# Fitting a nanobody to a Rieske domain protein

An arginine on a helix stands out at this site on a bacterial Rieske domain-containing protein, beside strands and loops rich in nonpolar side chains. The binder is a 124-residue nanobody.

Target sequence: MIERSEALRSKPVGKAAGESTVRIDLGTPSEVRARLPFCINFAGNTWRLCAVDDELVVHDAVCPHALGPLVDEPTEAEQPGQVECPWHGFRFDVRTGRSSDGRRLRLRTPPRLVEDTASGTLTLVMR

Starting binder: QVQLVESGGGLVQTGDSLRLSCAASGRTISDLGMGWFRQAPGKERELVAAIYWIFGRIYYADFAKGRFTISRDNAKNMLYLRMSSLKPEDTAVYYCAASIVLNNSRKAEYYDYWGQGTQVTVSS

The predicted pose of the binder on its target:
Amino acid sequence: MIERSEALRSKPVGKAAGESTVRIDLGTPSEVRARLPFCINFAGNTWRLCAVDDELVVHDAVCPHALGPLVDEPTEAEQPGQVECPWHGFRFDVRTGRSSDGRRLRLRTPPRLVEDTASGTLTLVMR
Amino acid sequence: QVQLVESGGGLVQTGDSLRLSCAASGRTISDLGMGWFRQAPGKERELVAAIYWIFGRIYYADFAKGRFTISRDNAKNMLYLRMSSLKPEDTAVYYCAASIVLNNSRKAEYYDYWGQGTQVTVSS
């Protein structure tokens, strides 16, 4: 999920003054991709970045069941873009955050990954 | 910006123990991937040990396993490396390093912040 940030940077008209938006610069797309997969603490939570079919994806790195790590892909994944908690085997789709194993849990909504068109860098953004 | 300052290096004898400290400022170390690297004369920097946020996960280089212990004190914002059973081949400048990413621990190029280093010399 990559979104160019032209609306955030080139058009400040109409945005509420003082709205708190937090952001962190991750570097250029090539620098980010060279590091994948990785986690980062941002906006009070831990997030994971990975690639699924060459698309950059951000998802919650913490399992909602018992707070285990969502940093591994299952070895027998039925489809690309799943992560599995090693504690109790909960699996999630990294794009939607929904359970992919028939259980009824959801991951927290991730920050947006946007490209700063002026600098060409990728940034995580959260309100 | 993160600043890292190492201390605790010095001249010791084979078999001695030594504790290196790294004082971090600018960010809490609980938000950083952190590690220790070393560089002997004429060699490239090499990872000694790393600690990540994810569940206290720790990596040690083969030469460090069983002899070195990495730890941190979040309240003091300090990273430590306790080195025991020191050998002359452990002689090097030891560097504290930190990254904003939590999973890129083994390659020096993935660390964003570095201390100035502290010399450890182990005599035979």
């Amino acid at each position: 999920m990559i979104e160019r940030s032209e609306a955030l940077r080139s058009k400040p008209v109409g945005k509420a003054a003082g709205e708190s938006t937090v952001r962190i610069d991750l570097g250029t797309p090539s620098e980010v991709r060279a590091r994948l997969p990785f986690c980062i603490n941002f906006a009070g939570n831990t997030w994971r970045l990975c690639a699924v079919d060459d698309e950059l994806v951000v998802h919650d790195a913490v399992c909602p069941h018992a707070l285990g790590p969502l940093v591994d892909e299952p070895t027998e994944a039925e489809q690309p873009g799943q992560v599995e908690c090693p504690w109790h085997g909960f699996r999630f789709d990294v794009r939607t955050g929904r359970s992919s194993d028939g259980r009824r849990l959801r991951l927290r909504t991730p920050p947006r990954l946007v490209e700063d068109t002026a600098s060409g860098t990728l940034t995580l953004v959260m309100r | 910006q993160v600043q890292l300052v190492e201390s605790g290096g010095g001249l010791v004898q084979t078999g001695d123990s030594l504790r290196l400290s790294c004082a971090a400022s600018g960010r809490t170390i609980s938000d950083l991937g952190m590690g220790w690297f070393r560089q002997a004369p004429g060699k490239e920097r090499e990872l000694v040990a790393a600690i990540y946020w994810i569940f206290g996960r720790i990596y040690y280089a083969d030469f460090a396993k069983g002899r070195f212990t990495i730890s941190r004190d979040n309240a003091k914002n300090m990273l430590y490396l306790r080195m025991s059973s020191l050998k002359p081949e452990d002689t090097a400048v030891y560097y504290c390093a930190a990254s904003i990413v939590l999973n890129n621990s083994r390659k020096a190029e993935y660390y964003d912040y570095w201390g100035q280093g502290t010399q450890v010399t182990v005599s035979s």

All structures and effects on binding here are a prediction model's estimates, not measurements. Numbering is sequential along each chain, not by an antibody scheme. Each trial mutates the best binder so far, called the reference.

## Trial 1

Problem: In the binder's CDR3, Leu102 lies against target Cys39 and Ile40, pairing backbones with Cys39, while Asn103 touches Phe38. Following Leu102→Arg/Asn103→Ser, how does binding compare with the reference?

Solution: It is predicted to be far worse, with no reliable pose. A charge may suit this nonpolar patch poorly, though either mutation could be responsible.

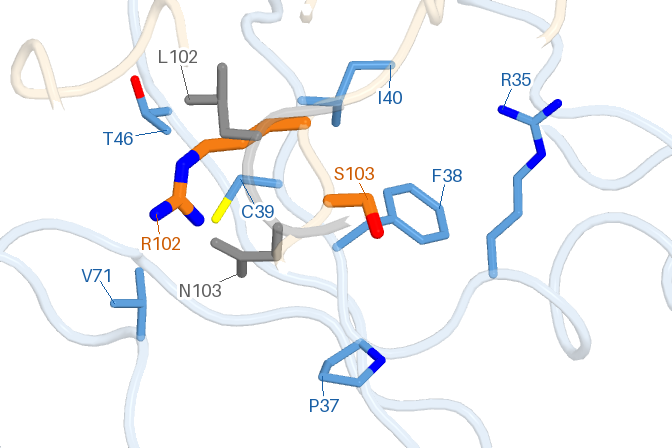
Leu102→Arg/Asn103→Ser near target Phe38, Cys39 and Ile40, with old side chains gray, new ones orange and target residues blue. Throughout, dashed lines are the polar contacts of just the one model drawn; some don't hold up in repeat predictions, and the text doesn't count them.

## Trial 2

Problem: Asp31 in CDR1 hydrogen-bonds to target Asn41, and Tyr110 in CDR3 to Ala34's backbone and Arg35. Does Asp31→Gly/Tyr110→Phe favour binding?

Solution: The prediction disfavours it, and the binder's placement becomes uncertain. Losing the carboxylate and hydroxyl may cost hydrogen bonds.

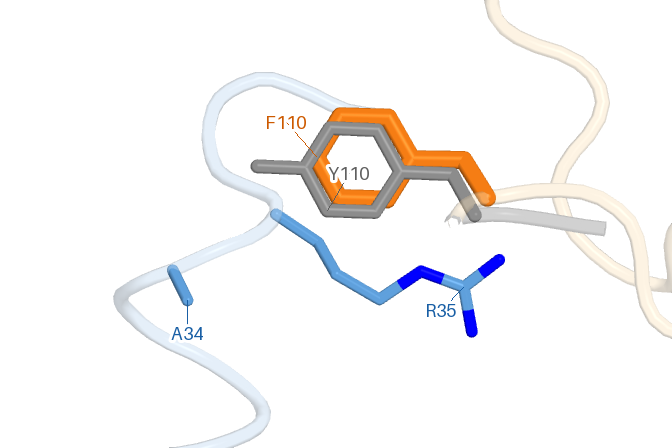
Tyr110→Phe beside target Ala34 and Arg35.

## Trial 3

Problem: Phe55 in CDR2 rests on target Gly68 and Pro69, and Asp112 in CDR3 forms a salt bridge with Arg35. What is the effect of Phe55→Trp/Asp112→Arg?

Solution: Very unfavourable in the model, which finds no convincing arrangement. Facing Arg35 with another positive charge is a plausible cause, though the larger ring may contribute.

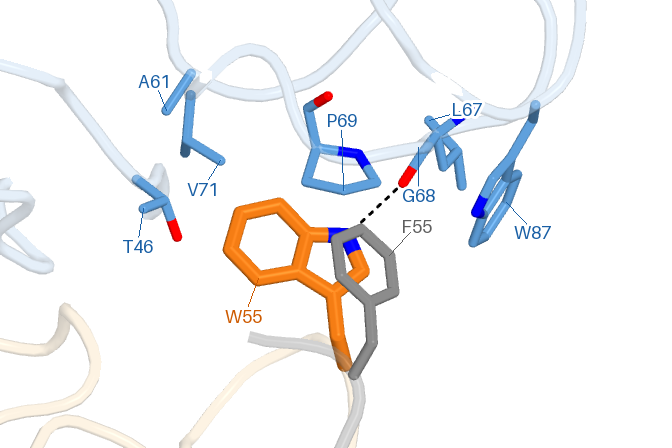
Phe55→Trp near target Gly68, Pro69 and Trp87.

## Trial 4

Problem: Ile54 in CDR2 has no stable partner, while Val101 in CDR3 touches target Arg35 and Phe38. Does Ile54→Trp/Val101→Phe make a better or worse binder?

Solution: A better one, by prediction, and it becomes the reference. Trp54 reaches Pro69, and Phe101 adds Leu26 to valine's contacts. Binder Asn103 gains a hydrogen bond to Arg35's backbone, while Phe55 leaves Gly68. The two rings probably cover more nonpolar surface.

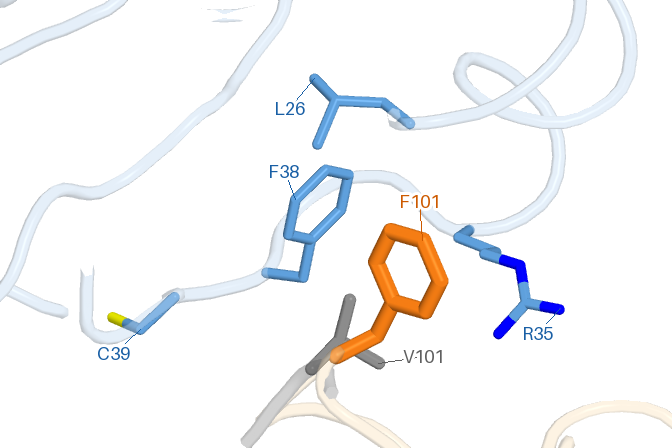
Val101→Phe among target Leu26, Arg35 and Phe38.

## Trial 5

Problem: Arg27 in CDR1 only grazes target Ile24 and Asn41. Should Arg27→Tyr keep, gain or lose binding?

Solution: It is expected to gain, and is carried forward. Tyr27 settles on target Pro12, and aromatic rings often stack well on proline. That may outweigh the hydrogen bonds that binder Ser30 and Asn103 lose as the pose moves.

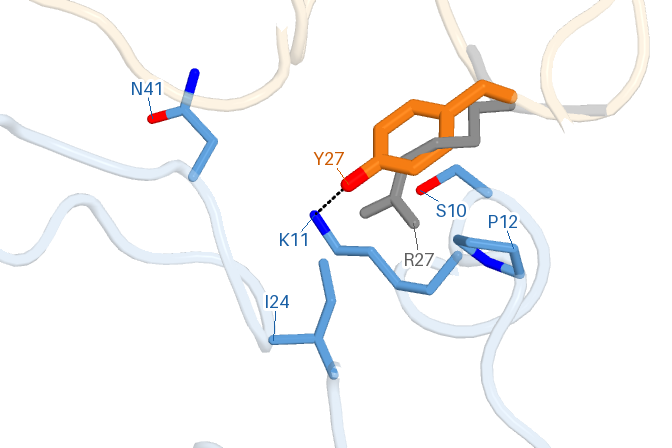
Arg27→Tyr near target Pro12, Ile24 and Asn41, with the old binder overlaid on the new pose.

## Trial 6

Problem: Leu102 still sits on target Cys39 and Ile40. Does Leu102→Met leave affinity intact?

Solution: No, predicted affinity drops. Methionine keeps the same partners and backbone bond, and the shifted binder even gains hydrogen bonds through Asp31 and Asn103. The contacts do not explain the decline.

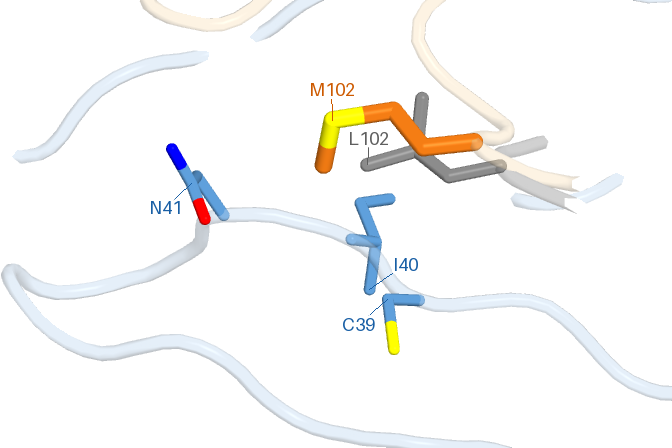
Leu102→Met beside target Cys39 and Ile40.

## Trial 7

Problem: Phe101 contacts target Leu26, Arg35 and Phe38, and Asp112 pairs with Arg35. How does Phe101→Trp/Asp112→Phe compare with the reference?

Solution: Computed binding is much worse, with no dependable pose. Tryptophan may be too bulky here, and phenylalanine cannot form the salt bridge, but their effects cannot be separated.

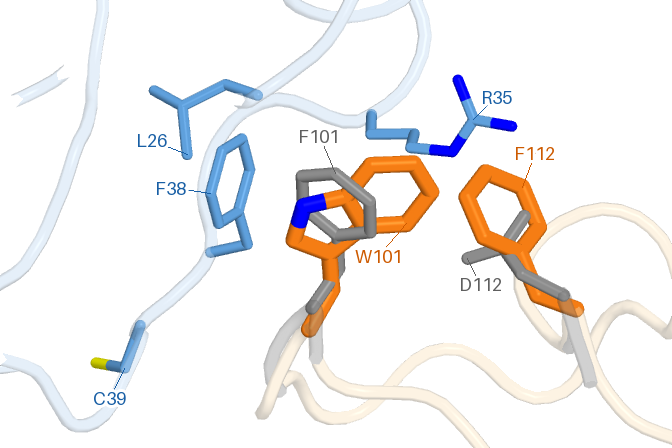
Phe101→Trp/Asp112→Phe near target Leu26, Arg35 and Phe38.

## Trial 8

Problem: Tyr27 lies on target Pro12, and Phe101 reaches Leu26. Does Tyr27→Arg/Phe101→Ile favour binding?

Solution: It strongly disfavours it in the model. The binder moves, Arg27 merely brushes Ile24 and Asn41, and Ile101 keeps Arg35 and Phe38 but misses Leu26. Binder Tyr110 also loses its backbone bond to Arg35. Both missing rings may matter.

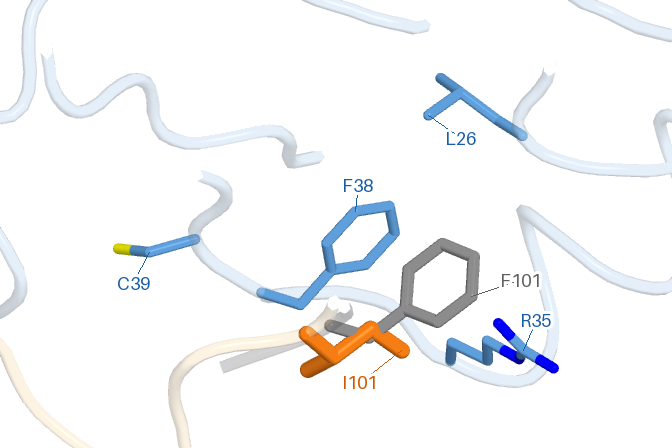
Phe101→Ile among target Leu26, Arg35 and Phe38.

## Trial 9

Problem: Phe55 touches target Pro69, while Phe101 spans Leu26, Arg35 and Phe38. What does Phe55→Leu/Phe101→Ile do to binding?

Solution: Predicted binding suffers greatly. In a shifted pose, Leu55 trades Pro69 for Trp87, and Ile101 again misses Leu26. Nonpolar character alone seems insufficient for at least one of these positions.

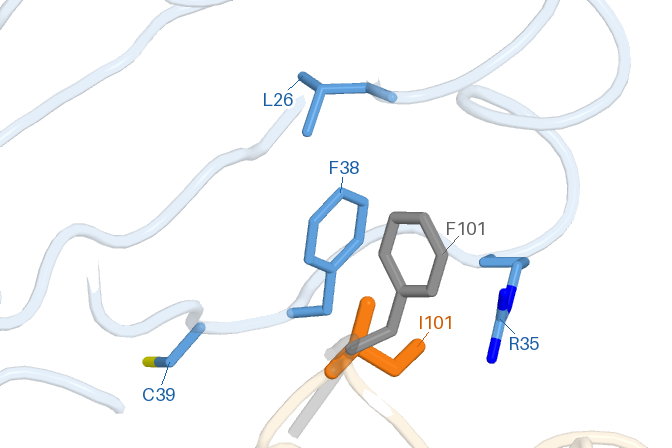
Phe101→Ile with target Leu26, Arg35, Phe38 and Cys39.

## Trial 10

Problem: Ile100 in CDR3 nestles against target Ile24 and Ile40, and Asp112 pairs with Arg35. Is Ile100→Thr/Asp112→Leu a better or worse binder?

Solution: A far worse one, as modelled, with no trustworthy placement. Threonine brings a hydroxyl to a greasy surface and leucine removes the charge pairing, so either could hurt.

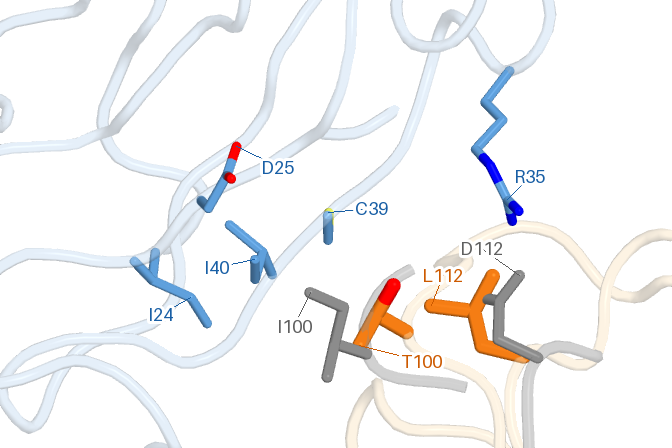
Ile100→Thr/Asp112→Leu near target Ile24, Arg35 and Ile40, with the variant overlaid on the earlier pose.

## Trial 11

Problem: Asp31 touches target Asn41 and bonds to it through its own backbone, while Leu102 covers Cys39 and Ile40. Should Asp31→Gly/Leu102→Thr keep, gain or lose binding?

Solution: It is expected to lose heavily, and no pose is convincing. Glycine may loosen CDR1, and short, polar threonine may cover the patch poorly.

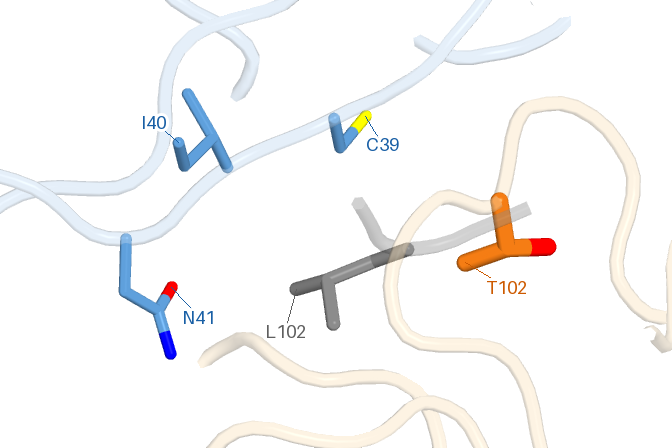
Leu102→Thr beside target Cys39, Ile40 and Asn41.

## Trial 12

Problem: Trp53 in CDR2 now lacks a steady partner, and Leu102 remains on target Cys39 and Ile40. Does Trp53→Glu/Leu102→Met leave affinity intact?

Solution: Predicted affinity actually increases, giving a new reference. Met102 keeps leucine's contacts, and Glu53 scarcely meets Cys39 and Val71. As the binder moves, however, its Trp54 gains Cys39 and Ala61 and its Arg57 forms a salt bridge with Asp72, although Ile100 leaves Ile24. Since Met102 alone fared worse, replacing Trp53 appears decisive, perhaps by letting CDR2 settle closer.

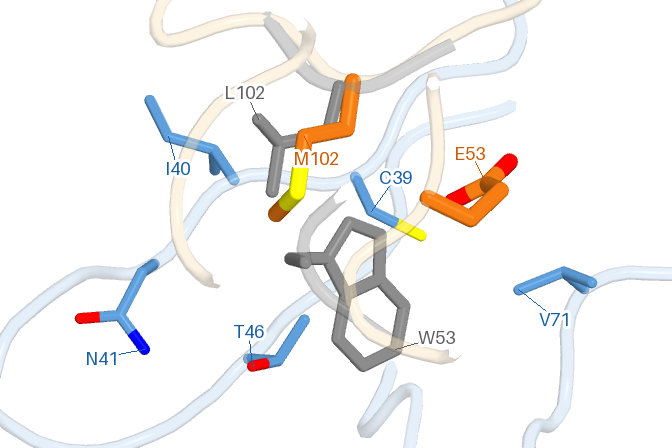
Trp53→Glu/Leu102→Met near target Cys39, Ile40 and Val71.

## Trial 13

Problem: In CDR3, Ser99 skims target Arg35 and Ile100 contacts Ile40. How does Ser99→Glu/Ile100→Val compare with the reference?

Solution: It is predicted to bind much worse. The pose changes, and Glu99 finds no lasting partner, while Val100 still touches Ile40. An unpaired charge or reduced nonpolar bulk could be the cause.

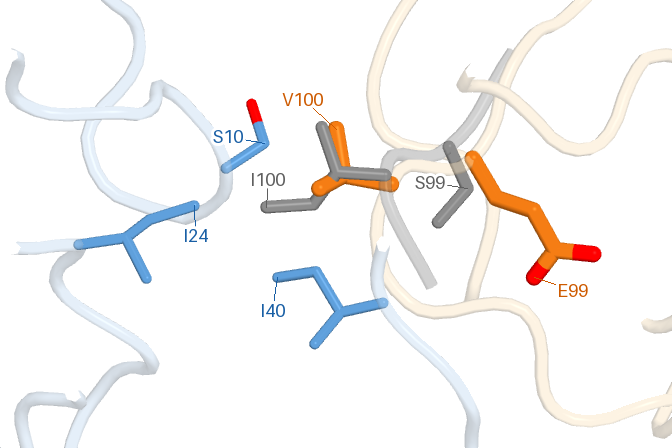
Ser99→Glu/Ile100→Val near target Ile24 and Ile40, with the old binder overlaid on the new pose.

## Trial 14

Problem: Tyr110 lies against target Arg35 and bonds to it through its own backbone. Does Tyr110→Ile favour binding?

Solution: The model strongly disfavours it. The binder shifts and the backbone bond survives, but the side-chain packing disappears. A flat ring probably suits arginine better than a branched chain does.

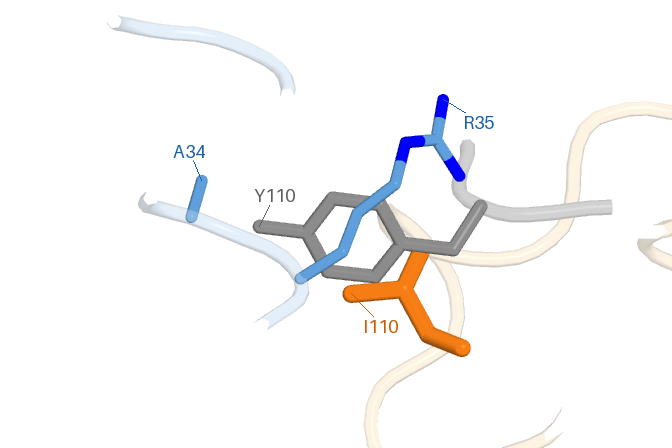
Tyr110→Ile next to target Ala34 and Arg35.

## Trial 15

Problem: Arg57 in CDR2 pairs with target Asp72. What is the effect of Arg57→Ser?

Solution: Very unfavourable for computed binding. Short, uncharged serine makes no steady contact, which suggests that the salt bridge is an important anchor.

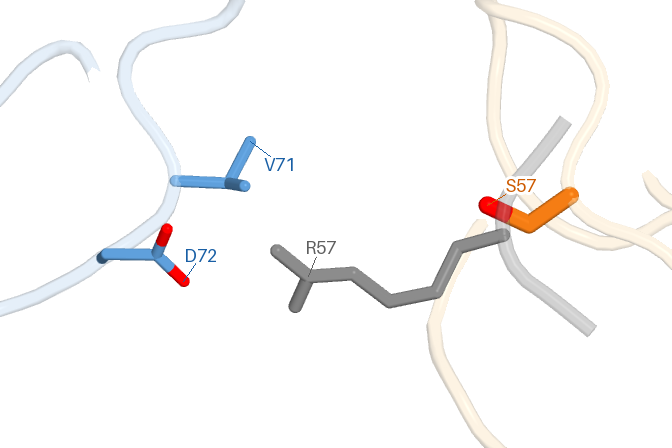
Arg57→Ser near target Val71 and Asp72.

## Trial 16

Problem: Trp54 spreads across target Cys39, Thr46, Ala61, Pro69 and Val71. Does Trp54→Val make a better or worse binder?

Solution: A worse one, by prediction. The pose shifts, and valine retains only Thr46. Like the original isoleucine, it is probably too small to span this surface.

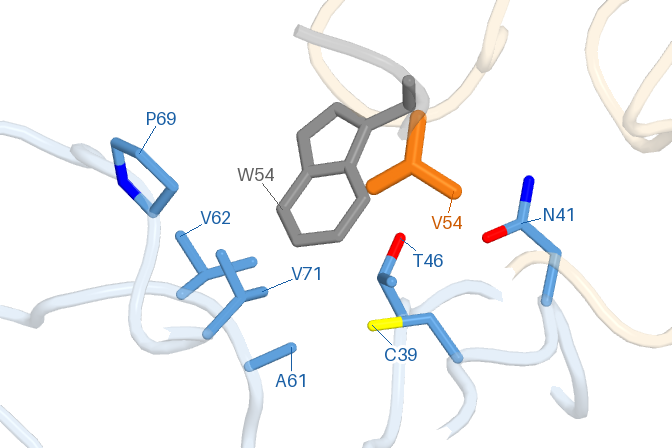
Trp54→Val amid target Cys39, Thr46, Ala61, Pro69 and Val71.

## Trial 17

Problem: Phe101 still meets target Leu26, Arg35 and Phe38. Should Phe101→Ile alone keep, gain or lose binding?

Solution: A large loss is expected. Ile101 misses Leu26, and the repositioned binder loses Asp112's salt bridge with Arg35, despite new hydrogen bonds from Asp31 and Tyr110. The ring seems both to fill this space and to steady CDR3.

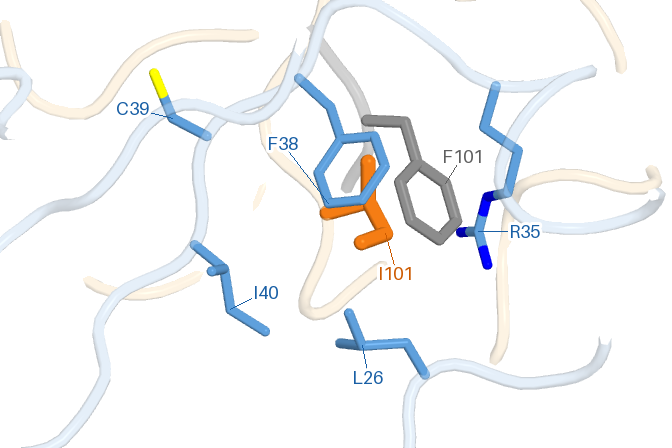
Phe101→Ile near target Leu26, Arg35, Phe38 and Ile40.

## What the target wants

The best design comes from trial 12 and carries Arg27→Tyr/Trp53→Glu/Ile54→Trp/Val101→Phe/Leu102→Met. It is predicted to bind far better than the start, with a confidently modelled interface.

Final binder: QVQLVESGGGLVQTGDSLRLSCAASGYTISDLGMGWFRQAPGKERELVAAIYEWFGRIYYADFAKGRFTISRDNAKNMLYLRMSSLKPEDTAVYYCAASIFMNNSRKAEYYDYWGQGTQVTVSS

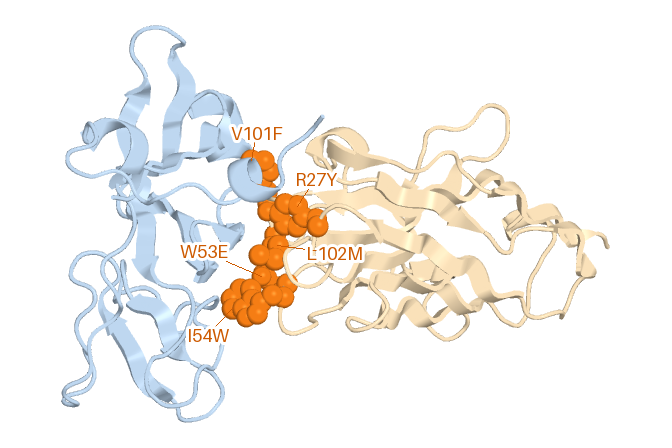
The final complex, with the target pale blue, the binder pale orange and side chains that differ from the start as orange spheres.

The predictions favour aromatic side chains at three central binder positions: Phe101 against target Leu26, Arg35 and Phe38, Tyr110 along Arg35, and Trp54 across the surface from Cys39 to Val71. Smaller aliphatic replacements fare worse at each. Tyrosine also beats arginine at binder position 27, although its Pro12 contact is not among the final design's main ones.

Two salt bridges flank this packing: binder Arg57 with target Asp72, and binder Asp112 with target Arg35. Only Arg57 is tested alone, but every variant replacing Asp112 fares far worse. Binder positions 100 and 102 appear to need sizeable nonpolar side chains over target Ile40, with the backbone of 102 bonded to Cys39. Methionine there is favoured only alongside Glu53.

The predictions argue against shrinking the aromatic anchors, removing either bridging charge or, more tentatively, putting polar side chains on the Cys39 and Ile40 patch. Extra hydrogen bonds to target Asn41 appear in several poorer variants and do not seem to compensate.